# Shaping a nanobody against NirD

The target is NirD, the small subunit of nitrite reductase from Gammaproteobacteria, and the starting binder is a 116-residue nanobody.

Target sequence: MEQWQTICKQSDLVKNTGVCALIDKEQVAVFYCGRSQSVYALSNYDPIGEANVISRGIIGCVDGDVVVASPLYKQHFSLTTGECLEDPEYSLKTYPVRVAQGEIQLQI

Starting nanobody: QLQLVESGGGLVQAGGSLRLSCTASGSTGSMGWFRQGPGKEREFVAVIRYSGSTKYYVDSVKGRFTISRDNAKNTLYLQMNSLKSEDTAVYYCAARSRSDRQKLYWGKGTRVTVSS

Predicted structure:
Amino acid sequence: MEQWQTICKQSDLVKNTGVCALIDKEQVAVFYCGRSQSVYALSNYDPIGEANVISRGIIGCVDGDVVVASPLYKQHFSLTTGECLEDPEYSLKTYPVRVAQGEIQLQI
Amino acid sequence: QLQLVESGGGLVQAGGSLRLSCTASGSTGSMGWFRQGPGKEREFVAVIRYSGSTKYYVDSVKGRFTISRDNAKNTLYLQMNSLKSEDTAVYYCAARSRSDRQKLYWGKGTRVTVSS
């Protein structure tokens, strides 16, 4: 049975910024992108910078895809696929995420 | 299971050119080239996103190598010009499938030897 967990209210998100949720020992970065009007969830761990900082990254657009730039070394990760644009050896796990009744919900 | 098959390697004199190819068994997202020289760790060479317009290269090959792809043929290319002896390596194709974004798939490699 798939379970959705509420992590915050939609009103807690600032457009084009991230929050970090800790669920079942996993740090998950969650973003609301105003341009795409969508929420995205991916691992908070930057494997290149070896730190939990992705939620503090800057959202952008590259080649029509929504990306986040890590604050440490500025590599870009796709919010839709998790792939690092500059180095195909790195990818972030992505998570199902939705907005339901004003709440942001994740599935682990 | 995504399979990647490289071809086009060989022996070439310094200053020469080679074109490598990599054919994927299915749809891919980003695709790239890595290489491993004798006694060295595998290193990143170049990557290209699906659209073909976003590309990144390691500094040592900029201006000499060009990555490209033909999505209709599921094929990745590396045009290598002005080859140097330090380019001698086994070249590996790498890609992520669209169905499994968390796993990077690798080809078996194609050998490039640059003689002086």
């Amino acid at each position: 049975m798939e379970q959705w967990q509420t992590i915050c209210k939609q009103s807690d998100l600032v457009k084009n910024t991230g929050v970090c949720a800790l669920i079942d020992k996993e740090q998950v970065a969650v973003f609301y992108c105003g341009r795409s009007q969508s929420v995205y969830a991916l691992s908070n761990y930057d494997p290149i910078g070896e730190a939990n900082v992705i939620s503090r990254g800057i959202i952008g657009c590259v080649d029509g895809d929504v990306v986040v730039a890590s604050p440490l070394y500025k590599q870009h990760f796709s919010l839709t696929t998790g792939e690092c644009l500059e180095d195909p050896e790195y990818s972030l796990k992505t998570y199902p995420v939705r907005v339901a009744q004003g709440e942001i919900q994740l599935q682990i | 299971q995504l399979q990647l098959v490289e071809s086009g390697g060989g022996l070439v004199q310094a200053g020469g050119s080679l074109r490598l190819s990599c054919t994927a068994s299915g749809s891919t997202g980003s695709m790239g080239w890595f290489r491993q020289g004798p006694g060295k760790e595998r290193e990143f060479v170049a990557v290209i996103r699906y659209s073909g317009s976003t590309k990144y290269y390691v500094d040592s090959v900029k201006g000499r190598f060009t990555i490209s792809r033909d999505n209709a043929k599921n094929t990745l290319y590396l045009q290598m010009n002005s080859l140097k002896s330090e380019d001698t390596a086994v070249y590996y194709c790498a890609a992520r499938s669209r169905s499994d974004r968390q796993k990077l798939y690798w080809g078996k490699g194609t050998r490039v030897t640059v003689s002086s």

All structures and binding effects described here come from computation, not from measurement. Residues are numbered sequentially along each chain, without an antibody numbering scheme.

The nanobody sits on an acidic surface formed by target residues 62 to 65 and a loop-rich stretch from Thr81 to Lys93. Its Arg49 forms a salt bridge with target Asp65, and its Arg42 forms another with target Glu89. Binder residues Phe34, Phe44, Val47, Leu104 and Trp106 gather around the target's Pro88 and Glu89.

Each mutant is built from and compared with the reference, the best design so far. At first, that is the starting nanobody.

## 1. Y56W

Binder Tyr56 rests against target Leu85 and Glu86. Carrying Y56W, the modelled complex appears less stable than the reference. The mutant cannot be placed reliably, so its contacts are unknown, but the larger ring may fit this spot poorly.

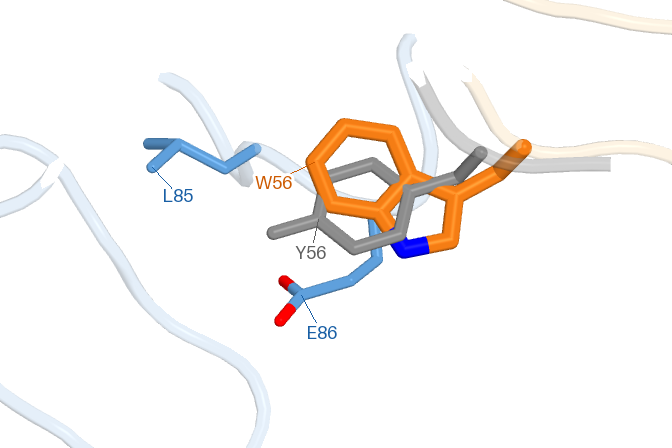
Y56W beside target Leu85 and Glu86, with the old side chain in gray, the new one in orange and target residues in blue. These views use one predicted model apiece and draw its polar contacts as dashes; the discussion ignores those that don't recur across predictions.

## 2. V47P, T54R and Q102N

Binder Val47 touches target Glu86 and Pro88, while Thr54 grazes target Val62 and Asp63. Binder Gln102 hydrogen-bonds to the backbone of target Leu92 and Lys93. Against NirD, this variant is predicted to perform far worse than the reference. No dependable structure emerges. Proline could distort the nanobody's strand, though any of the mutations might be responsible.

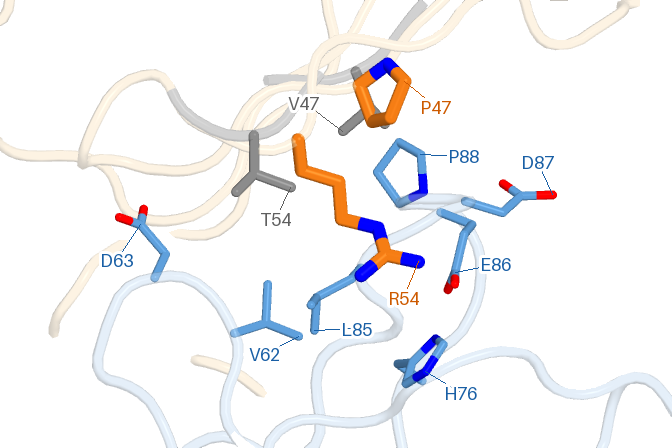
T54R and V47P laid onto the reference pose, near target Val62, Asp63, Glu86 and Pro88.

## 3. R49Y

Besides pairing with target Asp65, binder Arg49 hydrogen-bonds to the target's Val62 backbone and leans on its Leu85. Predicted binding after R49Y is sharply reduced. The new pose is uncertain, but losing a positive charge beside an acidic patch is a plausible cause.

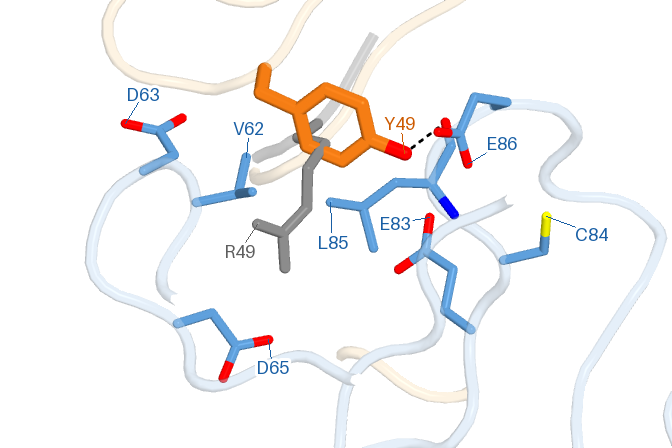
R49Y with target Val62, Asp63, Asp65 and Leu85.

## 4. R49S, Y56F and L104D

This mutant changes binder Arg49, the partner of target Asp65, along with Tyr56, beside target Leu85, and Leu104, which contacts target Pro88 and Glu89. Here's the takeaway: computed binding deteriorates badly. There is no trustworthy pose, and the effects cannot be separated. Removing a positive charge while adding a negative one probably suits this acidic surface poorly.

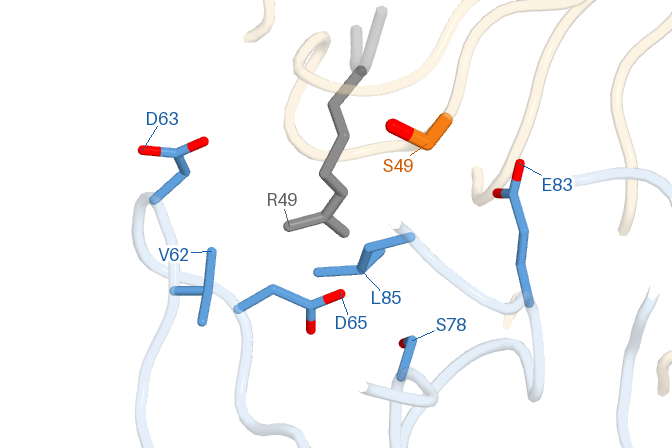
R49S with target Val62, Asp63, Asp65 and Leu85.

## 5. L104Y

Here binder Leu104, lying against target Pro88 and Glu89, changes alone. If the binder takes on L104Y, its engagement with NirD is expected to be severely impaired. The modelling does not settle on an arrangement. A rigid ring with a polar tip may be hard to accommodate where leucine fits.

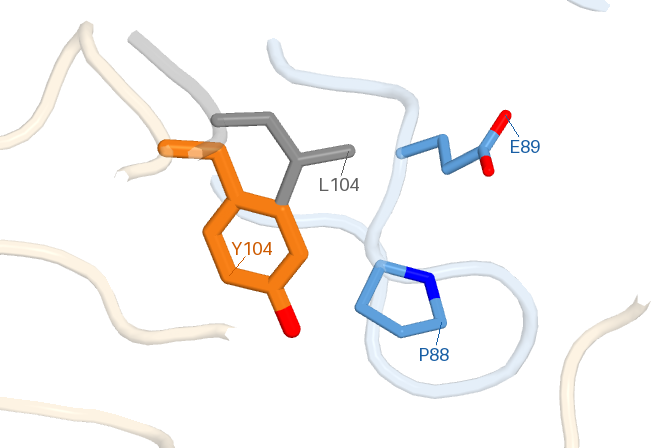
L104Y next to target Pro88 and Glu89.

## 6. R96F, Q102I and L104H

Binder Arg96 touches target Glu83 and hydrogen-bonds to the backbone of target Pro88 and Glu89, the pair that binder Leu104 contacts. Binder Gln102 holds the target backbone at Leu92 and Lys93. With these mutations, the predicted complex appears far less stable than the reference. Its geometry is unresolved, but phenylalanine and isoleucine side chains cannot make those hydrogen bonds, which may contribute.

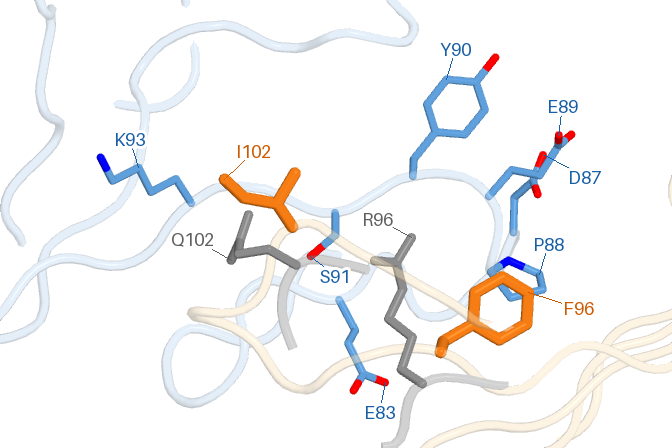
Q102I and R96F overlaid on the reference pose, with target Glu83, Pro88, Glu89 and Lys93.

## 7. R101Y

Binder Arg101 lies against target Thr81, and its backbone hydrogen-bonds to target Ser91. Against NirD, the R101Y variant is predicted to perform far better, and it becomes the reference.

Tyr101 keeps both contacts and also rests on target Glu83. Elsewhere, binder Arg49 loses its bond to target Val62, and binder Arg96 loses contact with Glu83. The likely benefit is a broad ring covering Thr81 and Glu83 together. Even on an acidic target, shape can apparently be worth more than a positive charge that has no salt-bridge partner.

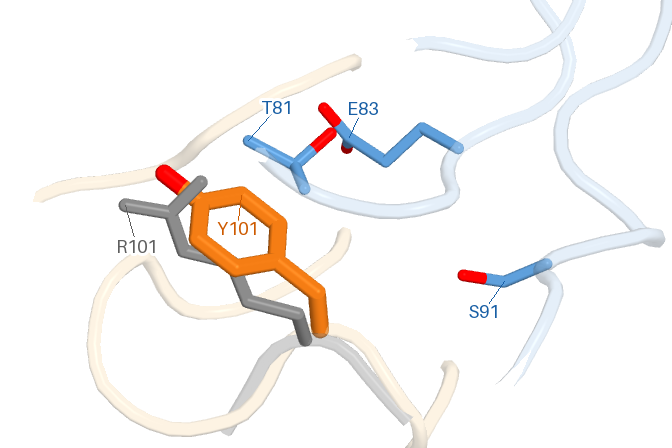
R101Y with target Thr81, Glu83 and Ser91.

## 8. V47M

Binder Val47 nestles against target Glu86 and Pro88. Computed binding after V47M is greatly reduced. No reliable pose shows why, though the longer methionine may crowd a space suited to compact valine.

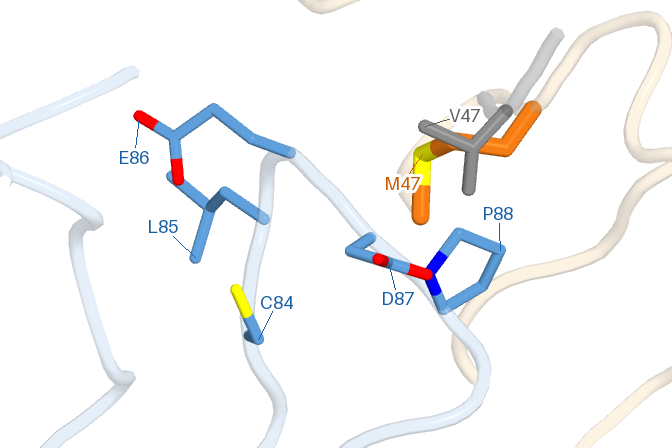
V47M beside the target stretch from Cys84 to Pro88.

## 9. Y50E, S53G and K103A

Binder Ser53 hydrogen-bonds to target Asp63, while binder Tyr50 and Lys103 make no consistent contact with NirD. The takeaway for this trio: predicted binding improves. All three join R101Y in the new reference.

Gly53 only brushes Asp63, Ala103 makes no lasting contact, and Glu50 sits near target Glu83, where like charges should repel. Binder Arg49 regains its bond to target Val62 and adds a salt bridge to Asp63, while binder Ser51 loses its bond to Asp63. Binder Arg96 trades contact with target Ser91 for Glu83. A better-engaged Arg49 may outweigh the costs, but no single mutation can be credited.

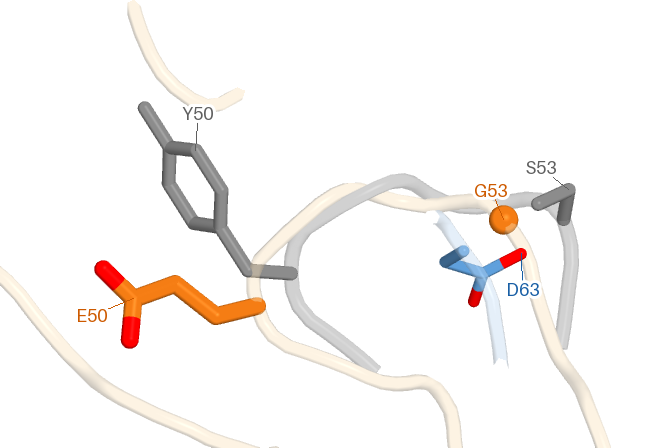
S53G and Y50E, shown with target Asp63.

## 10. L104F

In this reference, binder Leu104 contacts target Glu89. With L104F, engagement is expected to be impaired. Phe104 touches target Pro88 as well as Glu89, so the contacts alone do not explain the loss. Together with L104Y, it suggests that aromatic rings fit here less well than leucine.

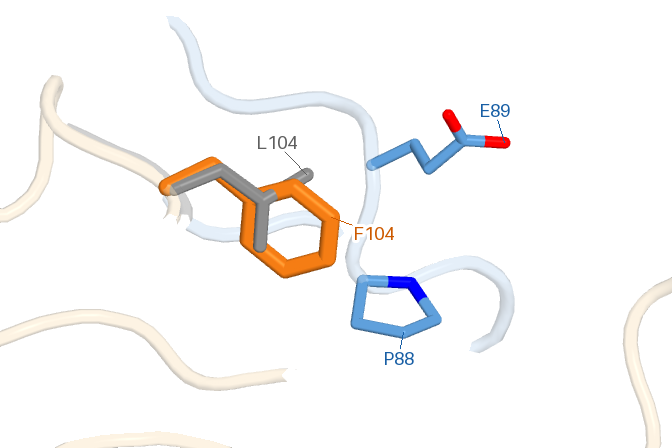
L104F next to target Pro88 and Glu89.

## 11. S30T

Binder Ser30 hydrogen-bonds to target Glu83 through both its backbone and its side chain. Carrying S30T, the modelled complex appears about as stable as the reference, which keeps serine. Thr30 preserves both bonds and adds a contact with target Pro88. The shared hydroxyl probably matters more than the extra methyl group.

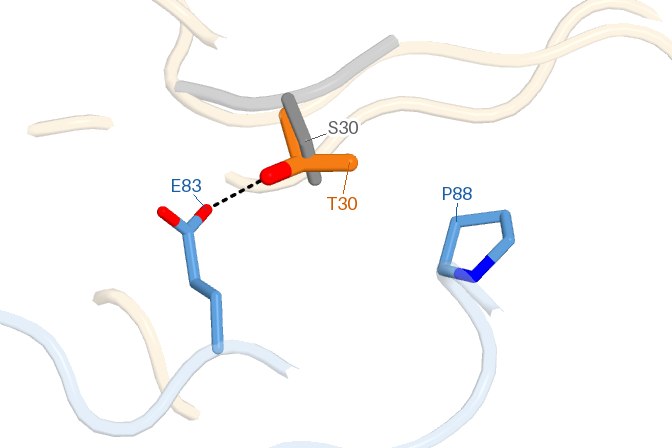
S30T with target Glu83 and Pro88.

## 12. S30R, T54P and R96G

Binder Ser30 and Arg96 both contact target Glu83, and Arg96 also holds the target backbone at Pro88 and Glu89. Binder Thr54 now rests on target Val62 and hydrogen-bonds to target Asp63. This variant is predicted to perform far worse than the reference. It yields no convincing pose. Proline lacks threonine's hydroxyl and backbone NH, and glycine has no side chain, so several anchors may vanish together.

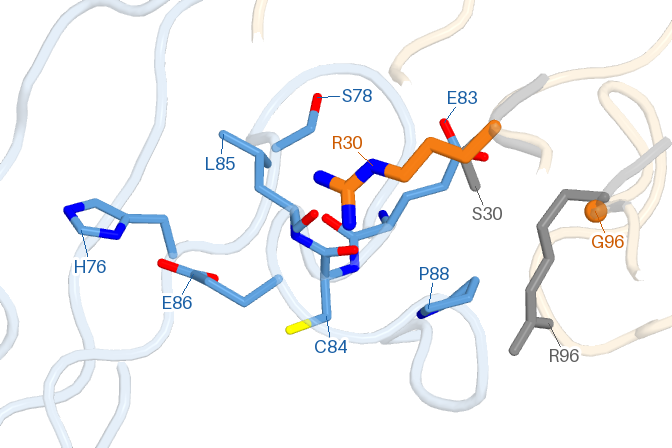
S30R and R96G laid onto the reference pose, near target Glu83, Leu85 and Pro88.

## 13. R49N, S51T and Q102N

Binder Arg49 now bridges target Asp63 and Asp65, while Ser51 only skims Asp63. Binder Gln102 bonds to the target's Ser91 and Leu92 backbone and touches its Lys93. Predicted binding after these mutations is much reduced. The contacts cannot be read with confidence, but short, neutral asparagine could not keep Arg49's salt bridges and might fall short of Gln102's partners.

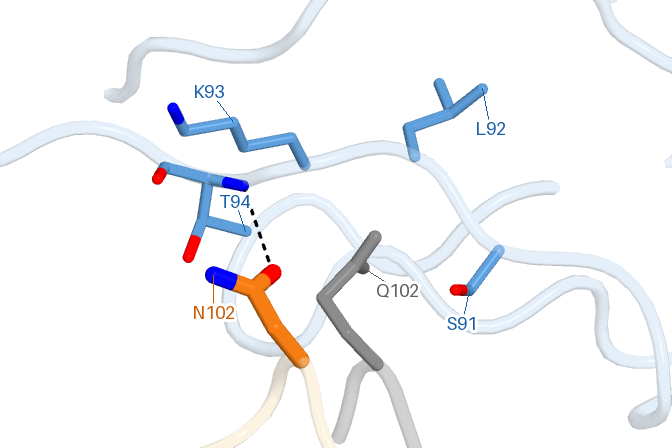
Q102N with target Ser91, Leu92, Lys93 and Thr94.

## 14. Y101H

Binder Tyr101 covers target Thr81 and Glu83 and bonds through its backbone to target Ser91. Here's the takeaway for Y101H: modelled binding deteriorates.

His101 keeps those contacts and adds a hydrogen bond to Glu83. Binder Ser51 also regains its bond to target Asp63, and binder Glu50 is no longer close to Glu83. None of this explains a loss, though the smaller, more polar ring may cover the surface less well.

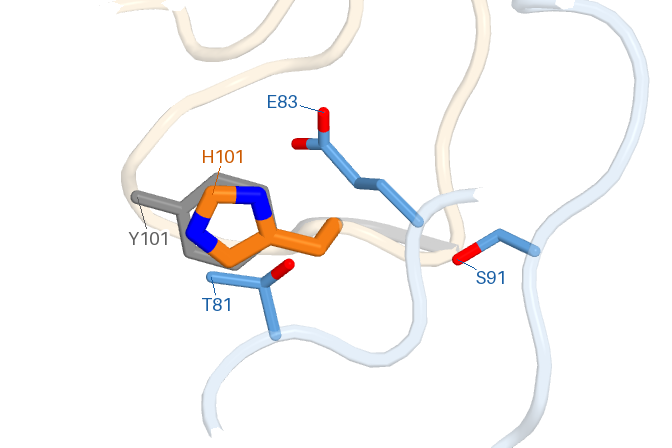
Y101H with target Thr81, Glu83 and Ser91.

## 15. T54H, Y101R and Q102W

Binder Thr54 meets target Val62 and Asp63, Tyr101 covers target Thr81 and Glu83, and Gln102 engages target Ser91 to Lys93. If the binder takes on all three mutations, engagement is expected to be heavily impaired. No clear binding mode results. Restoring Arg101 presumably gives back the earlier gain, and the two bulky rings may add to the cost.

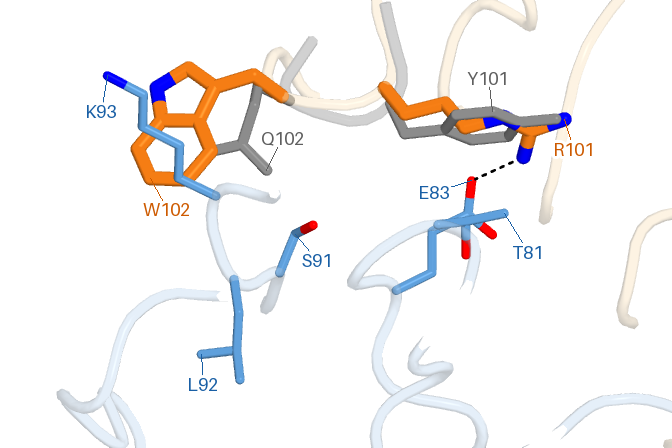
Q102W and Y101R near target Thr81, Glu83, Ser91 and Lys93.

## 16. R49L, R96L and Q102S

Binder Arg49 pairs with target Asp63 and Asp65, while binder Arg96 and Gln102 hydrogen-bond to the backbone of the target loop. Carrying these mutations, the computed complex appears far less stable than the reference. Its placement is doubtful, but stripping out three long polar side chains, two of them positive, probably removes much of the polar network.

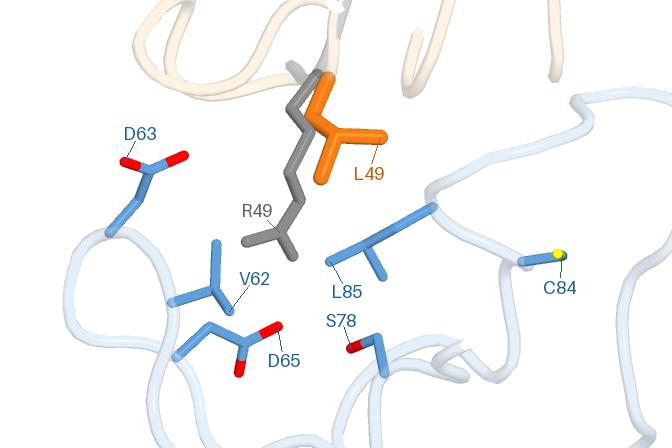
R49L overlaid on the reference pose, with target Val62, Asp63, Asp65 and Leu85.

## 17. T54K

Binder Thr54 touches target Val62 and bonds to target Asp63 through both backbone and hydroxyl. Against NirD, the T54K variant is predicted to perform worse than the reference. Lys54 keeps the Val62 contact and the backbone bond, but loses the side-chain bond and forms no salt bridge. A well-placed hydroxyl seems more useful here than a flexible positive charge.

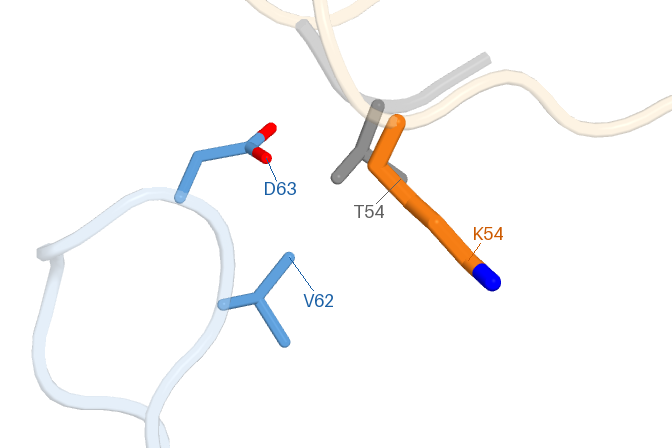
T54K beside target Val62 and Asp63.

## 18. Y101T

Binder Tyr101 spans target Thr81 and Glu83, with its backbone bonded to target Ser91. Computed binding after Y101T is strongly reduced.

Thr101 touches Thr81 and bonds to its backbone, but no longer engages Glu83 or Ser91. Binder Ser30 loses its backbone bond to Glu83, binder Arg49 loses its salt bridge to target Asp63, and binder Glu50 no longer sits near Glu83. Threonine is probably too small to span the patch, and the interface may shift as a result.

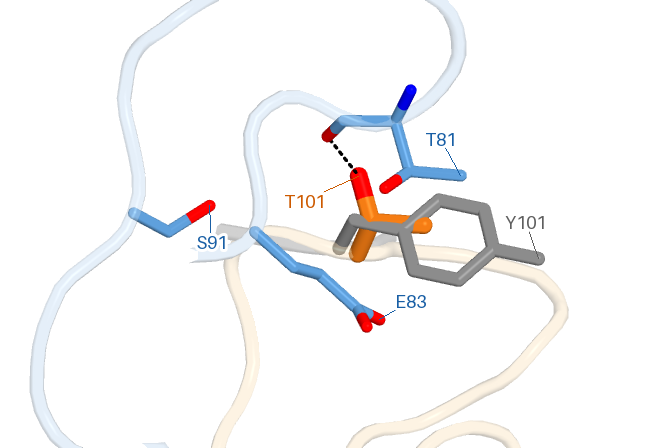
Y101T with target Thr81, Glu83 and Ser91.

## 19. Y56H, Q102D and L104K

Binder Tyr56 lies on target Leu85 and Glu86, Gln102 holds target Ser91 to Lys93, and Leu104 touches target Glu89. The takeaway for this combination: predicted binding deteriorates steeply. Without a credible pose the cause stays open, and any attraction between Lys104 and Glu89 is apparently too little to compensate.

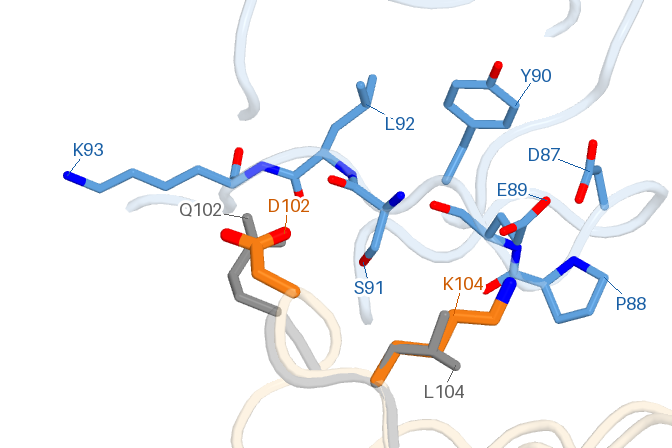
Q102D and L104K laid onto the reference pose, along target Asp87 to Lys93.

## The final design

The best design is mutant 9, which carries Y50E, S53G, R101Y and K103A. It is predicted to bind far better than the starting nanobody, and its interface is modelled with moderate confidence.

Final sequence: QLQLVESGGGLVQAGGSLRLSCTASGSTGSMGWFRQGPGKEREFVAVIRESGGTKYYVDSVKGRFTISRDNAKNTLYLQMNSLKSEDTAVYYCAARSRSDYQALYWGKGTRVTVSS

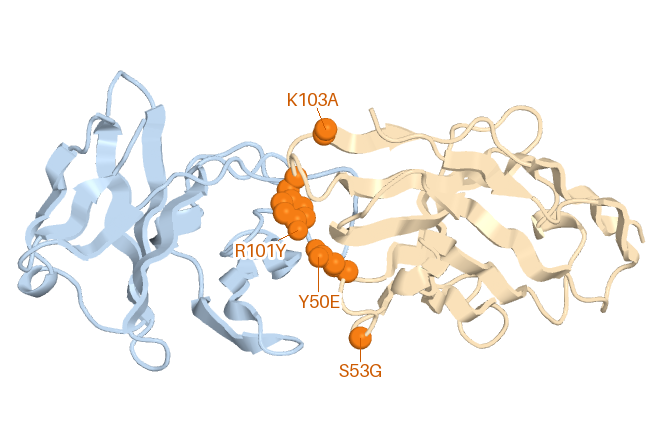
The whole final complex, with NirD in pale blue, the nanobody in pale orange and the side chains that differ from the start as orange spheres.

## What NirD wants from a binder

The predictions favor a large aromatic ring at binder position 101, across target Thr81 and Glu83. Tyrosine does better there than arginine, histidine or threonine. They also favor arginine at binder position 49, facing target Asp63 and Asp65, and small hydroxyl side chains beside target acids: threonine at 54 for Asp63, and serine or threonine at 30 for Glu83.

Binder Arg96 and Gln102 hold the target loop's backbone and look worth keeping, although they change only alongside other residues. Likewise, Glu50, Gly53 and Ala103 are supported only as a set.

Along target Leu85 to Glu89, the predictions prefer the existing fit of binder Val47, Tyr56 and Leu104, and argue against larger side chains at those positions. They also argue against removing several polar anchors at once, or adding positive charge simply because the target is acidic. Charge appears to help where it reaches a specific partner.